Target, the diversity-generating retroelement protein Avd from bacteria: MKESPIFVKTYDYTKWLLEHTIKFPKSQRFVMAKRVEEAALNFHDLLLLAVKEDKDKKAVLNQASFELERLKHYMRLCKDLNIISLNQYEFSSKEIVGIGRLLGGWLKKLQ

Starting binder, a nanobody: EVQLVESGGGLVQPGGSLRLSCAASGRDVFGYLRGWFRQAPGKGRELVASIGWFAGLKYYPDSVEGRFTISRDNAKRMVYLQMNSLRAEDTAVYYCAALYLSEGGGISEYWGQGTQVTVSS

The site on Avd is mostly helical. It combines a nonpolar surface (Phe7, Tyr11, Leu46, Leu48, Leu49, Val51) with charged residues, including Asp45, Lys52 and the Glu53–Lys55 loop. The nanobody meets it with its CDR loops and part of its framework. Numbering is sequential along each chain, not an antibody scheme.

Every structure here is computed, and each binding verdict is derived from those models rather than measured. Each mutant is built on the baseline, the best design so far, and compared with it. All swaps are in the binder.

What happens with W53A and E109D? In CDR2, Trp53 only grazes the target's Asp45, while Glu109 in CDR3 forms a salt bridge with the target's Lys52.

Prediction: The mutant outperforms in silico and becomes the baseline. Ala53 makes a backbone hydrogen bond to Asp45, and Asp109 keeps the bridge while also packing against Lys52. The binder's Leu99 gains contact with Leu48 as its Leu33 loses it. Smaller side chains may allow a closer fit, though either swap could be responsible.

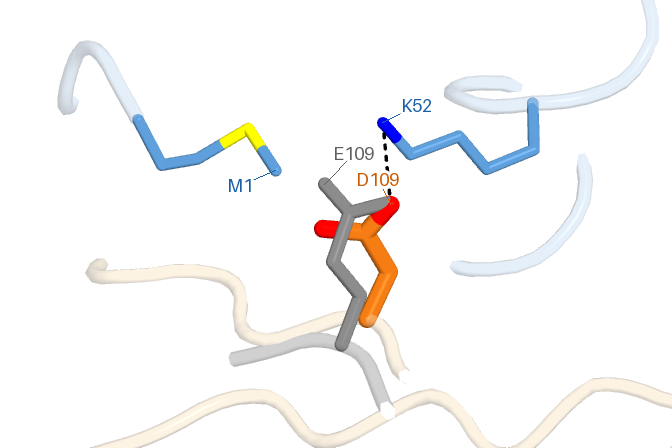
E109D near target Lys52 and Met1, with the old side chain gray, the new one orange and target residues blue. Each close-up shows one of several predicted models, with close polar atoms joined by dashes; the text goes by what most predictions agree on, which may be fewer bonds.

How do L57K and Y100R fare? Leu57 in CDR2 rests on the target's Asn42 and Leu46, and Tyr100 in CDR3 brushes its Leu48.

Prediction: Predicted affinity rises, and both swaps carry forward. Lys57 keeps Asn42 but leaves Leu46, while Arg100 remains peripheral. The binder's framework gains contacts, Phe37 with Leu49 and Arg45 with the Asp54 backbone, and Leu33 regains Leu48. Other contacts disappear, including Ala53's hydrogen bond. The benefit may come from this overall resettling.

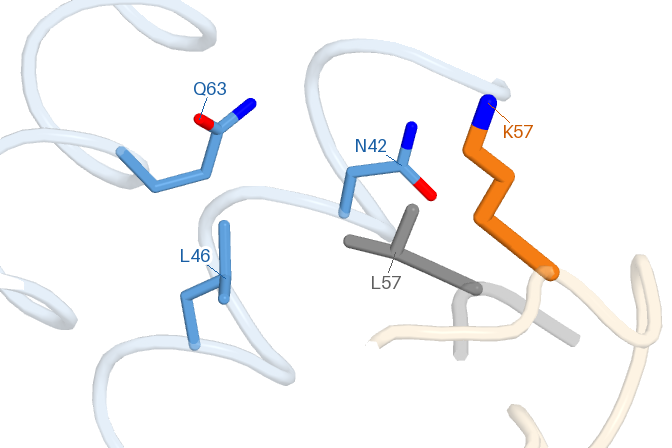
L57K beside target Asn42, Leu46 and Gln63.

What follows from L99D and I107V in CDR3? Leu99 lies against the target's Leu48 and Lys52, and Ile107 against its Phe7, Leu48 and Val51.

Prediction: The pair is predicted to be severely damaging, and no reliable bound arrangement emerges. Placing a charge beside Leu48 while trimming another nonpolar contact plausibly undermines the hydrophobic patch.

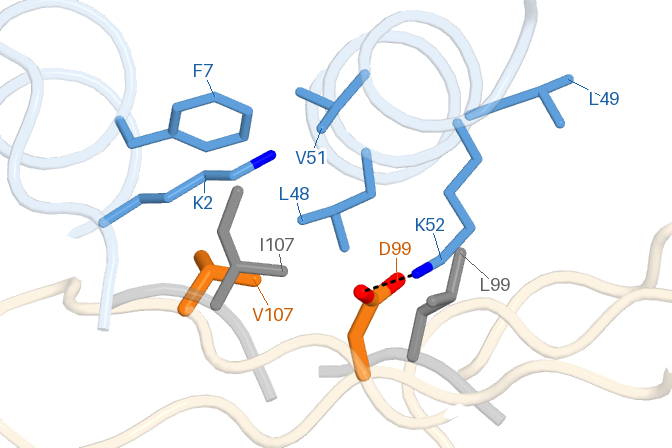
I107V and L99D with target Phe7, Leu48, Val51 and Lys52.

What do L33I and G104H do? Leu33 in CDR1 sits on the target's Asp45, Leu48 and Leu49, while Gly104 in CDR3 skims its Glu3 and Val8.

Prediction: This mutant is predicted to bind much worse. Both new residues keep their predecessors' partners, so the contacts offer no explanation. Isoleucine's branching near the backbone, or the loss of a flexible glycine, might strain a loop.

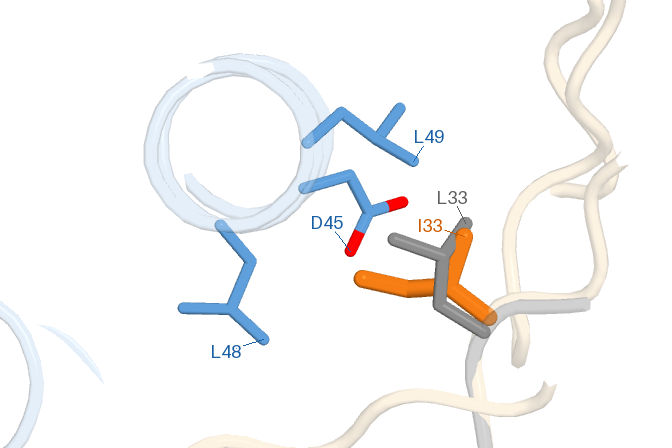
L33I against target Asp45, Leu48 and Leu49.

How does the binder respond to L33W, S102R and G105W? Leu33 covers the target's Asp45, Leu48 and Leu49. In CDR3, Ser102 lightly touches target Tyr11, and Gly105 grazes Glu3, Phe7 and Val8.

Prediction: Predicted affinity falls sharply. Trp33 trades Asp45 for Lys52, Trp105 lies on Glu3, Val8 and Tyr11, and Arg102 has no consistent partner. The binder shifts, regaining some earlier contacts but losing Arg45's hydrogen bonds to the target's Asp54. The bulky rings may push it out of position.

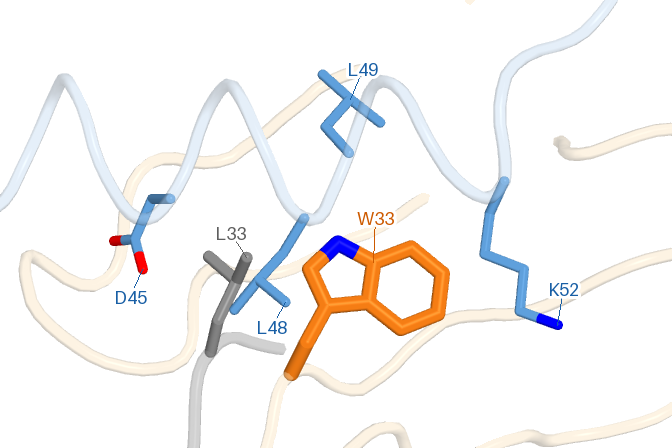
L33W with target Asp45, Leu48, Leu49 and Lys52.

What about L33Q, Y59F and G105A? Leu33 contacts the target's Asp45, Leu48 and Leu49, Tyr59 in CDR2 contacts its Leu46 and Gln63, and Gly105 lies near its Val8.

Prediction: The swaps are predicted to weaken binding greatly. Gln33 hydrogen-bonds to the Asp45 backbone but leaves Leu48. Phe59 adds Val60, Ala105 presses on Val8, and the binder's Leu101 loses Thr10. Lost nonpolar packing at 33 or crowding at 105 could outweigh the gains.

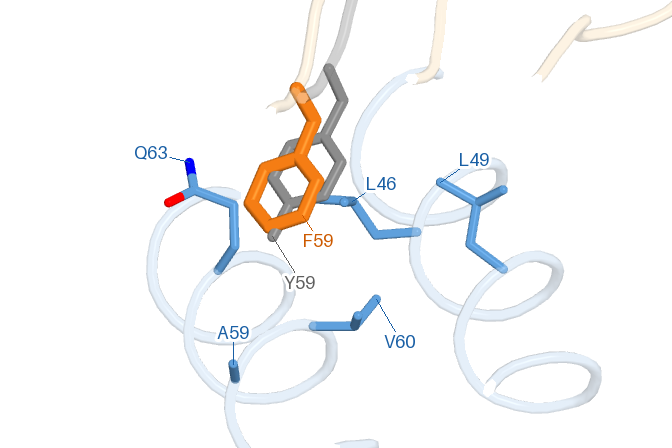
Y59F near target Leu46, Val60 and Gln63.

What is the effect of S102R and E103R? In CDR3, Ser102 brushes the target's Tyr11, and Glu103 leans against it.

Prediction: The pair is predicted to be tolerated, with little change, so the baseline stays. Each arginine meets Tyr11 much as its predecessor does. Since even a charge reversal passes, the contact at 103 probably relies on the side chain's carbon stem.

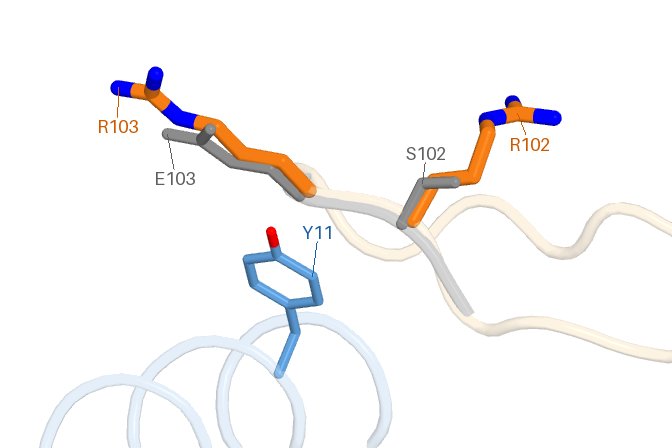
E103R and S102R beside target Tyr11.

Where do K57R and G105V lead? Lys57 rests on the target's Asn42, and Gly105 skims its Glu3, Phe7 and Val8.

Prediction: The mutant underperforms heavily in silico. Arg57 keeps the positive charge but hardly reaches Asn42, and Val105 retains only a faint contact with Glu3. Both positions loosen, perhaps partly because valine cannot adopt the backbone shape that glycine allows.

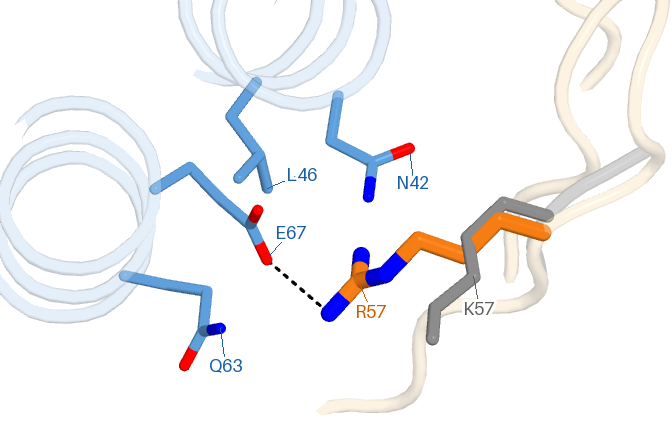
K57R near target Asn42, Leu46 and Glu67.

How do G52D and E103Q compare with the baseline? Gly52 in CDR2 just touches the target's Asp45, and Glu103 lies on its Tyr11.

Prediction: Predicted affinity falls. Gln103 keeps the Tyr11 contact, but Asp52 puts a negative charge close to Asp45. That repulsion is the likelier cause, especially as position 103 accepts arginine.

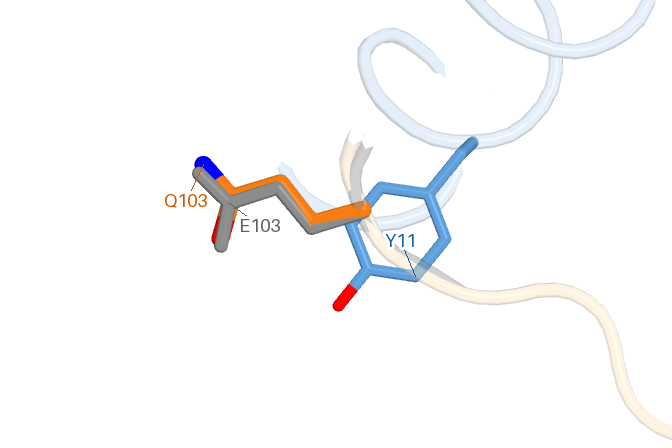
E103Q beside target Tyr11.

What comes of Y59V and L99I? Tyr59 spans the target's Leu46 and Gln63, while Leu99 contacts its Leu48 and Lys52.

Prediction: This mutant is predicted to bind worse. Val59 exchanges Gln63 for Leu49, and Ile99 keeps the same partners. In the framework, Phe37 loses Leu49 and Arg45 loses a backbone hydrogen bond to Lys55. Both swaps are nonpolar, so altered reach or shape probably matters.

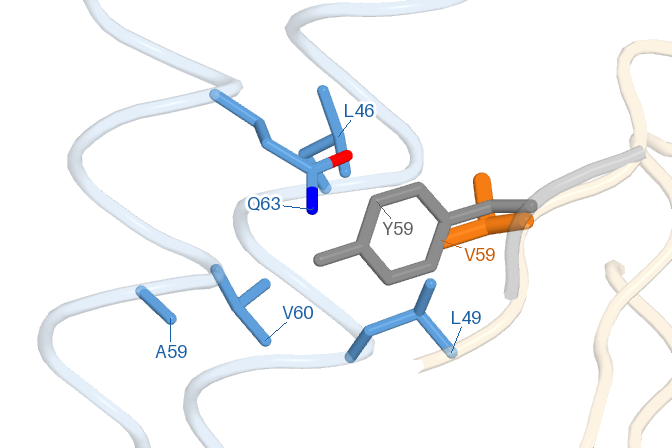
Y59V with target Leu46, Leu49 and Gln63.

What happens with L99Y, L101I and I107W? All three CDR3 residues meet the target's Leu48. Leu99 also touches Lys52, Ile107 touches Phe7 and Val51, and Leu101 nestles among Phe7, Thr10, Tyr11 and His44.

Prediction: The combination is predicted to be highly damaging, with no dependable model of the complex. Two large rings and a differently branched side chain may not fit together around Leu48.

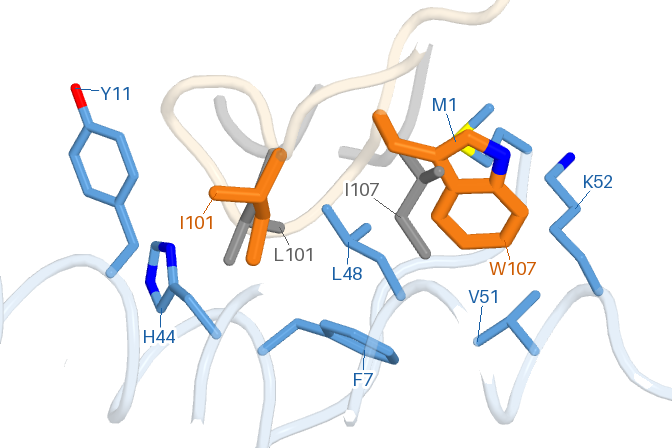
L101I and I107W near target Phe7, Tyr11, Leu48 and Val51.

How do G52F and G105H fare? Gly52 grazes the target's Asp45, and Gly105 its Glu3, Phe7 and Val8.

Prediction: The mutant underperforms in silico. Phe52 reaches Asn42, Asp45, Leu46 and Leu49, and His105 packs against Glu3, Val8 and Tyr11. However, the binder's Phe37 and Tyr59 lose their leucine partners, and its Arg45 ends up near the like-charged Lys52. The added bulk seems to disturb contacts elsewhere.

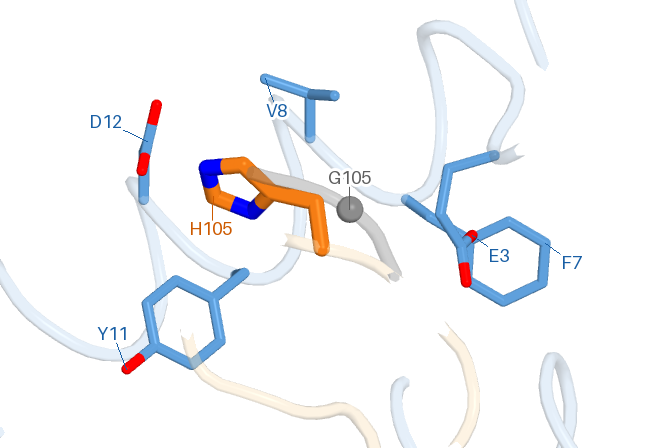
G105H with target Glu3, Val8 and Tyr11.

What do S102A and G106F do? In CDR3, Ser102 makes slight contact with the target's Tyr11, and Gly106 with its Glu3.

Prediction: Predicted affinity is about level, and the baseline stands. Ala102 still brushes Tyr11, Phe106 settles on Met1 and Glu3, and the binder's Tyr59 picks up Val60. The target's chain end may be too mobile to reward extra packing.

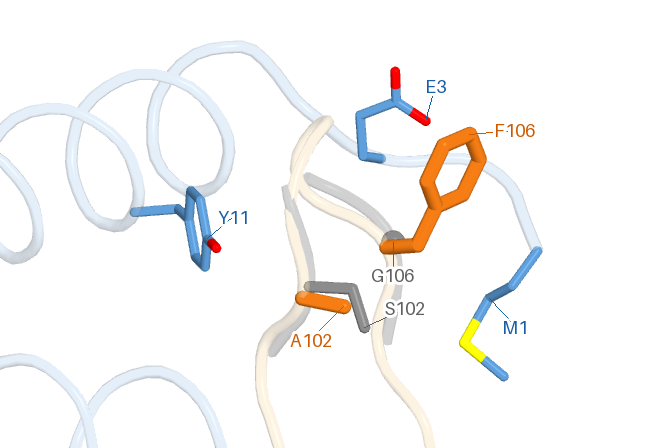
G106F and S102A near target Met1, Glu3 and Tyr11.

What follows from L101G, G105R and I107L? Leu101 sits among the target's Phe7, Thr10, Tyr11, His44 and Leu48. Gly105 lies near Glu3, and Ile107 covers Phe7, Leu48 and Val51.

Prediction: These swaps are predicted to weaken binding. Gly101 only skims His44 and Leu48, and Leu107 trades Phe7 for Lys52. Arg105 gains packing and a backbone hydrogen bond with Glu3, which apparently cannot make up for uncovering the aromatic patch.

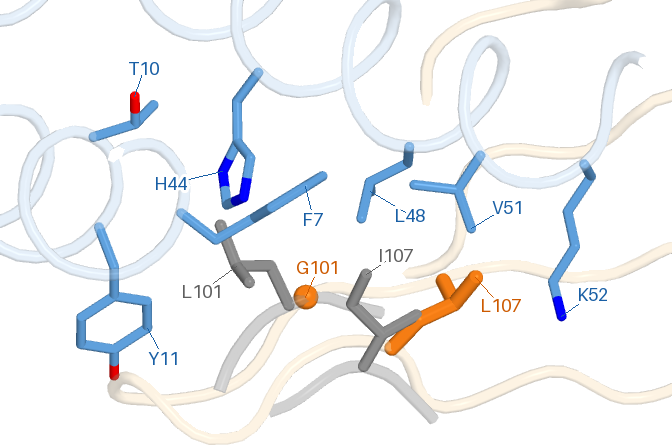
I107L and L101G with target Phe7, Tyr11, His44 and Leu48.

How does the binder respond to L33R and L101R? Leu33 lies on the target's Asp45, Leu48 and Leu49, and Leu101 on the patch around its Phe7, Tyr11 and His44.

Prediction: The mutant is predicted to bind far worse, and no convincing complex is modelled. Despite the nearby Asp45, long charged side chains probably suit these largely nonpolar surfaces poorly.

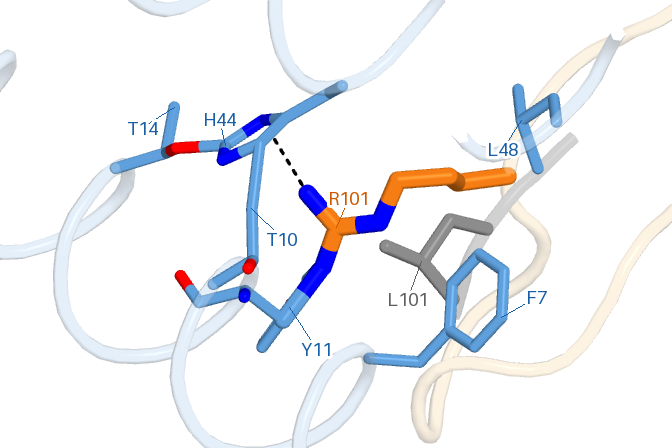
L101R among target Phe7, Tyr11, His44 and Leu48.

What about L99G and G106E? Leu99 packs against the target's Leu48 and Lys52, while Gly106 brushes its Glu3.

Prediction: Predicted affinity drops steeply. Gly99 hardly reaches either partner, and Glu106 stays marginal. The binder's Phe37 loses Leu49, and its Tyr59 loses Leu46 and Gln63. Since position 106 accepts phenylalanine, the missing leucine is the stronger suspect, although an acid near Glu3 could contribute.

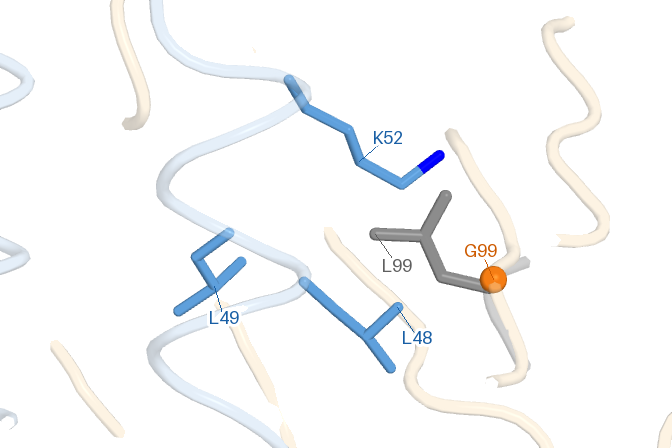
L99G beside target Leu48, Leu49 and Lys52.

What is the effect of L101F, G105N and D109E? Leu101 contacts the target's Phe7, Thr10, Tyr11, His44 and Leu48. Gly105 grazes Glu3, Phe7 and Val8, and Asp109 both packs and pairs with Lys52.

Prediction: The mutant underperforms by a wide margin in silico. Phe101 loses Thr10 and Tyr11, Asn105 presses on Glu3 and Val8, and Glu109 keeps only the salt bridge. The binder's Ile107 also loses Phe7, suggesting that CDR3 sits less snugly.

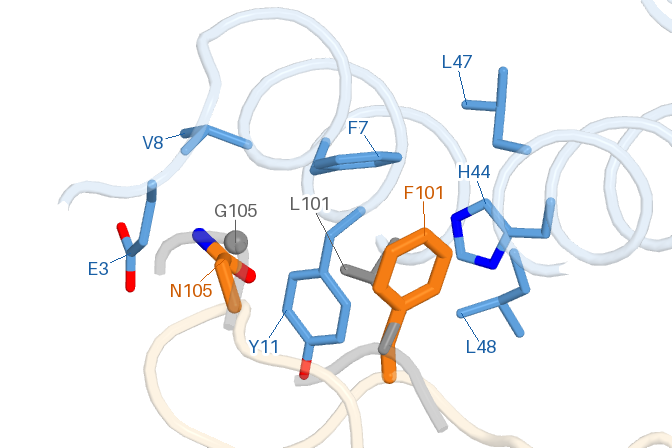
L101F and G105N near target Glu3, Phe7, Tyr11 and Leu48.

Where do G31R, S102L and G106K lead? Gly31 in CDR1 has no consistent target partner, Ser102 brushes the target's Tyr11, and Gly106 its Glu3.

Prediction: The combination is predicted to be advantageous and becomes the baseline. Leu102 still only grazes Tyr11, and neither Arg31 nor Lys106 holds a lasting contact. The contacts do not explain the gain, though loop shape or long-range electrostatics might.

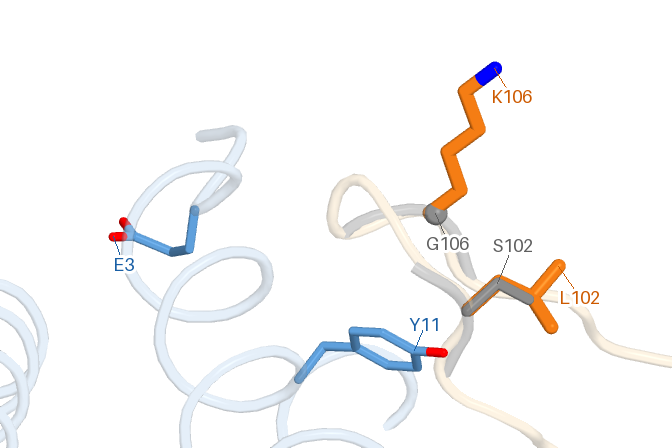
G106K and S102L near target Glu3 and Tyr11.

This last mutant is the best overall, carrying G31R, W53A, L57K, Y100R, S102L, G106K and E109D. Its interface is confidently modelled, and it is predicted to bind far better than the starting nanobody.

Final sequence: EVQLVESGGGLVQPGGSLRLSCAASGRDVFRYLRGWFRQAPGKGRELVASIGAFAGKKYYPDSVEGRFTISRDNAKRMVYLQMNSLRAEDTAVYYCAALRLLEGGKISDYWGQGTQVTVSS

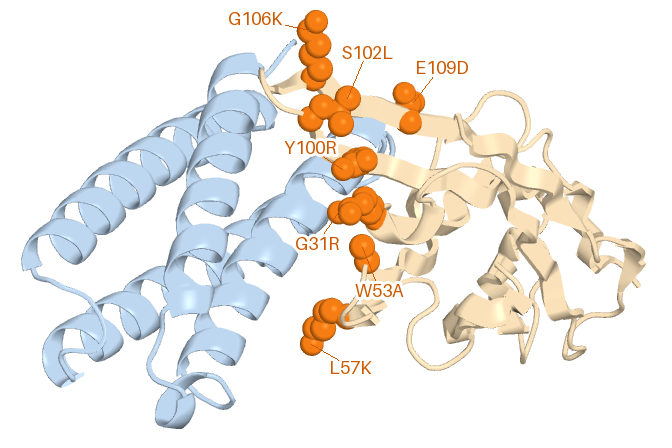
The final complex, with the target pale blue, the binder pale orange and side chains that differ from the start as orange spheres.

What does Avd want from a binder? The predictions favor medium-sized aliphatic side chains around its Leu48: binder Leu33 and Leu99, with Leu101 reaching Phe7 and Tyr11, and Ile107 reaching Phe7 and Val51. Every mutant altering these residues underperforms, even with similar replacements, though always alongside other swaps.

Around that core, the models favor a short acid at binder position 109 for the target's Lys52, lysine at 57 against Asn42, and tyrosine at 59 across Leu46 and Gln63. The framework contributes too: Phe37, Leu47 and Trp111 pack around the target's Leu49 and Lys52, Arg45 hydrogen-bonds to its loop backbone, and Glu46 pairs with its Lys55.

Binder positions 102, 103 and 106 appear to be the most open to variation. The predictions argue for keeping glycine at 52 and 105, and possibly 104, and against an acid facing the target's Asp45 or charges, bulky rings and gaps in the nonpolar core.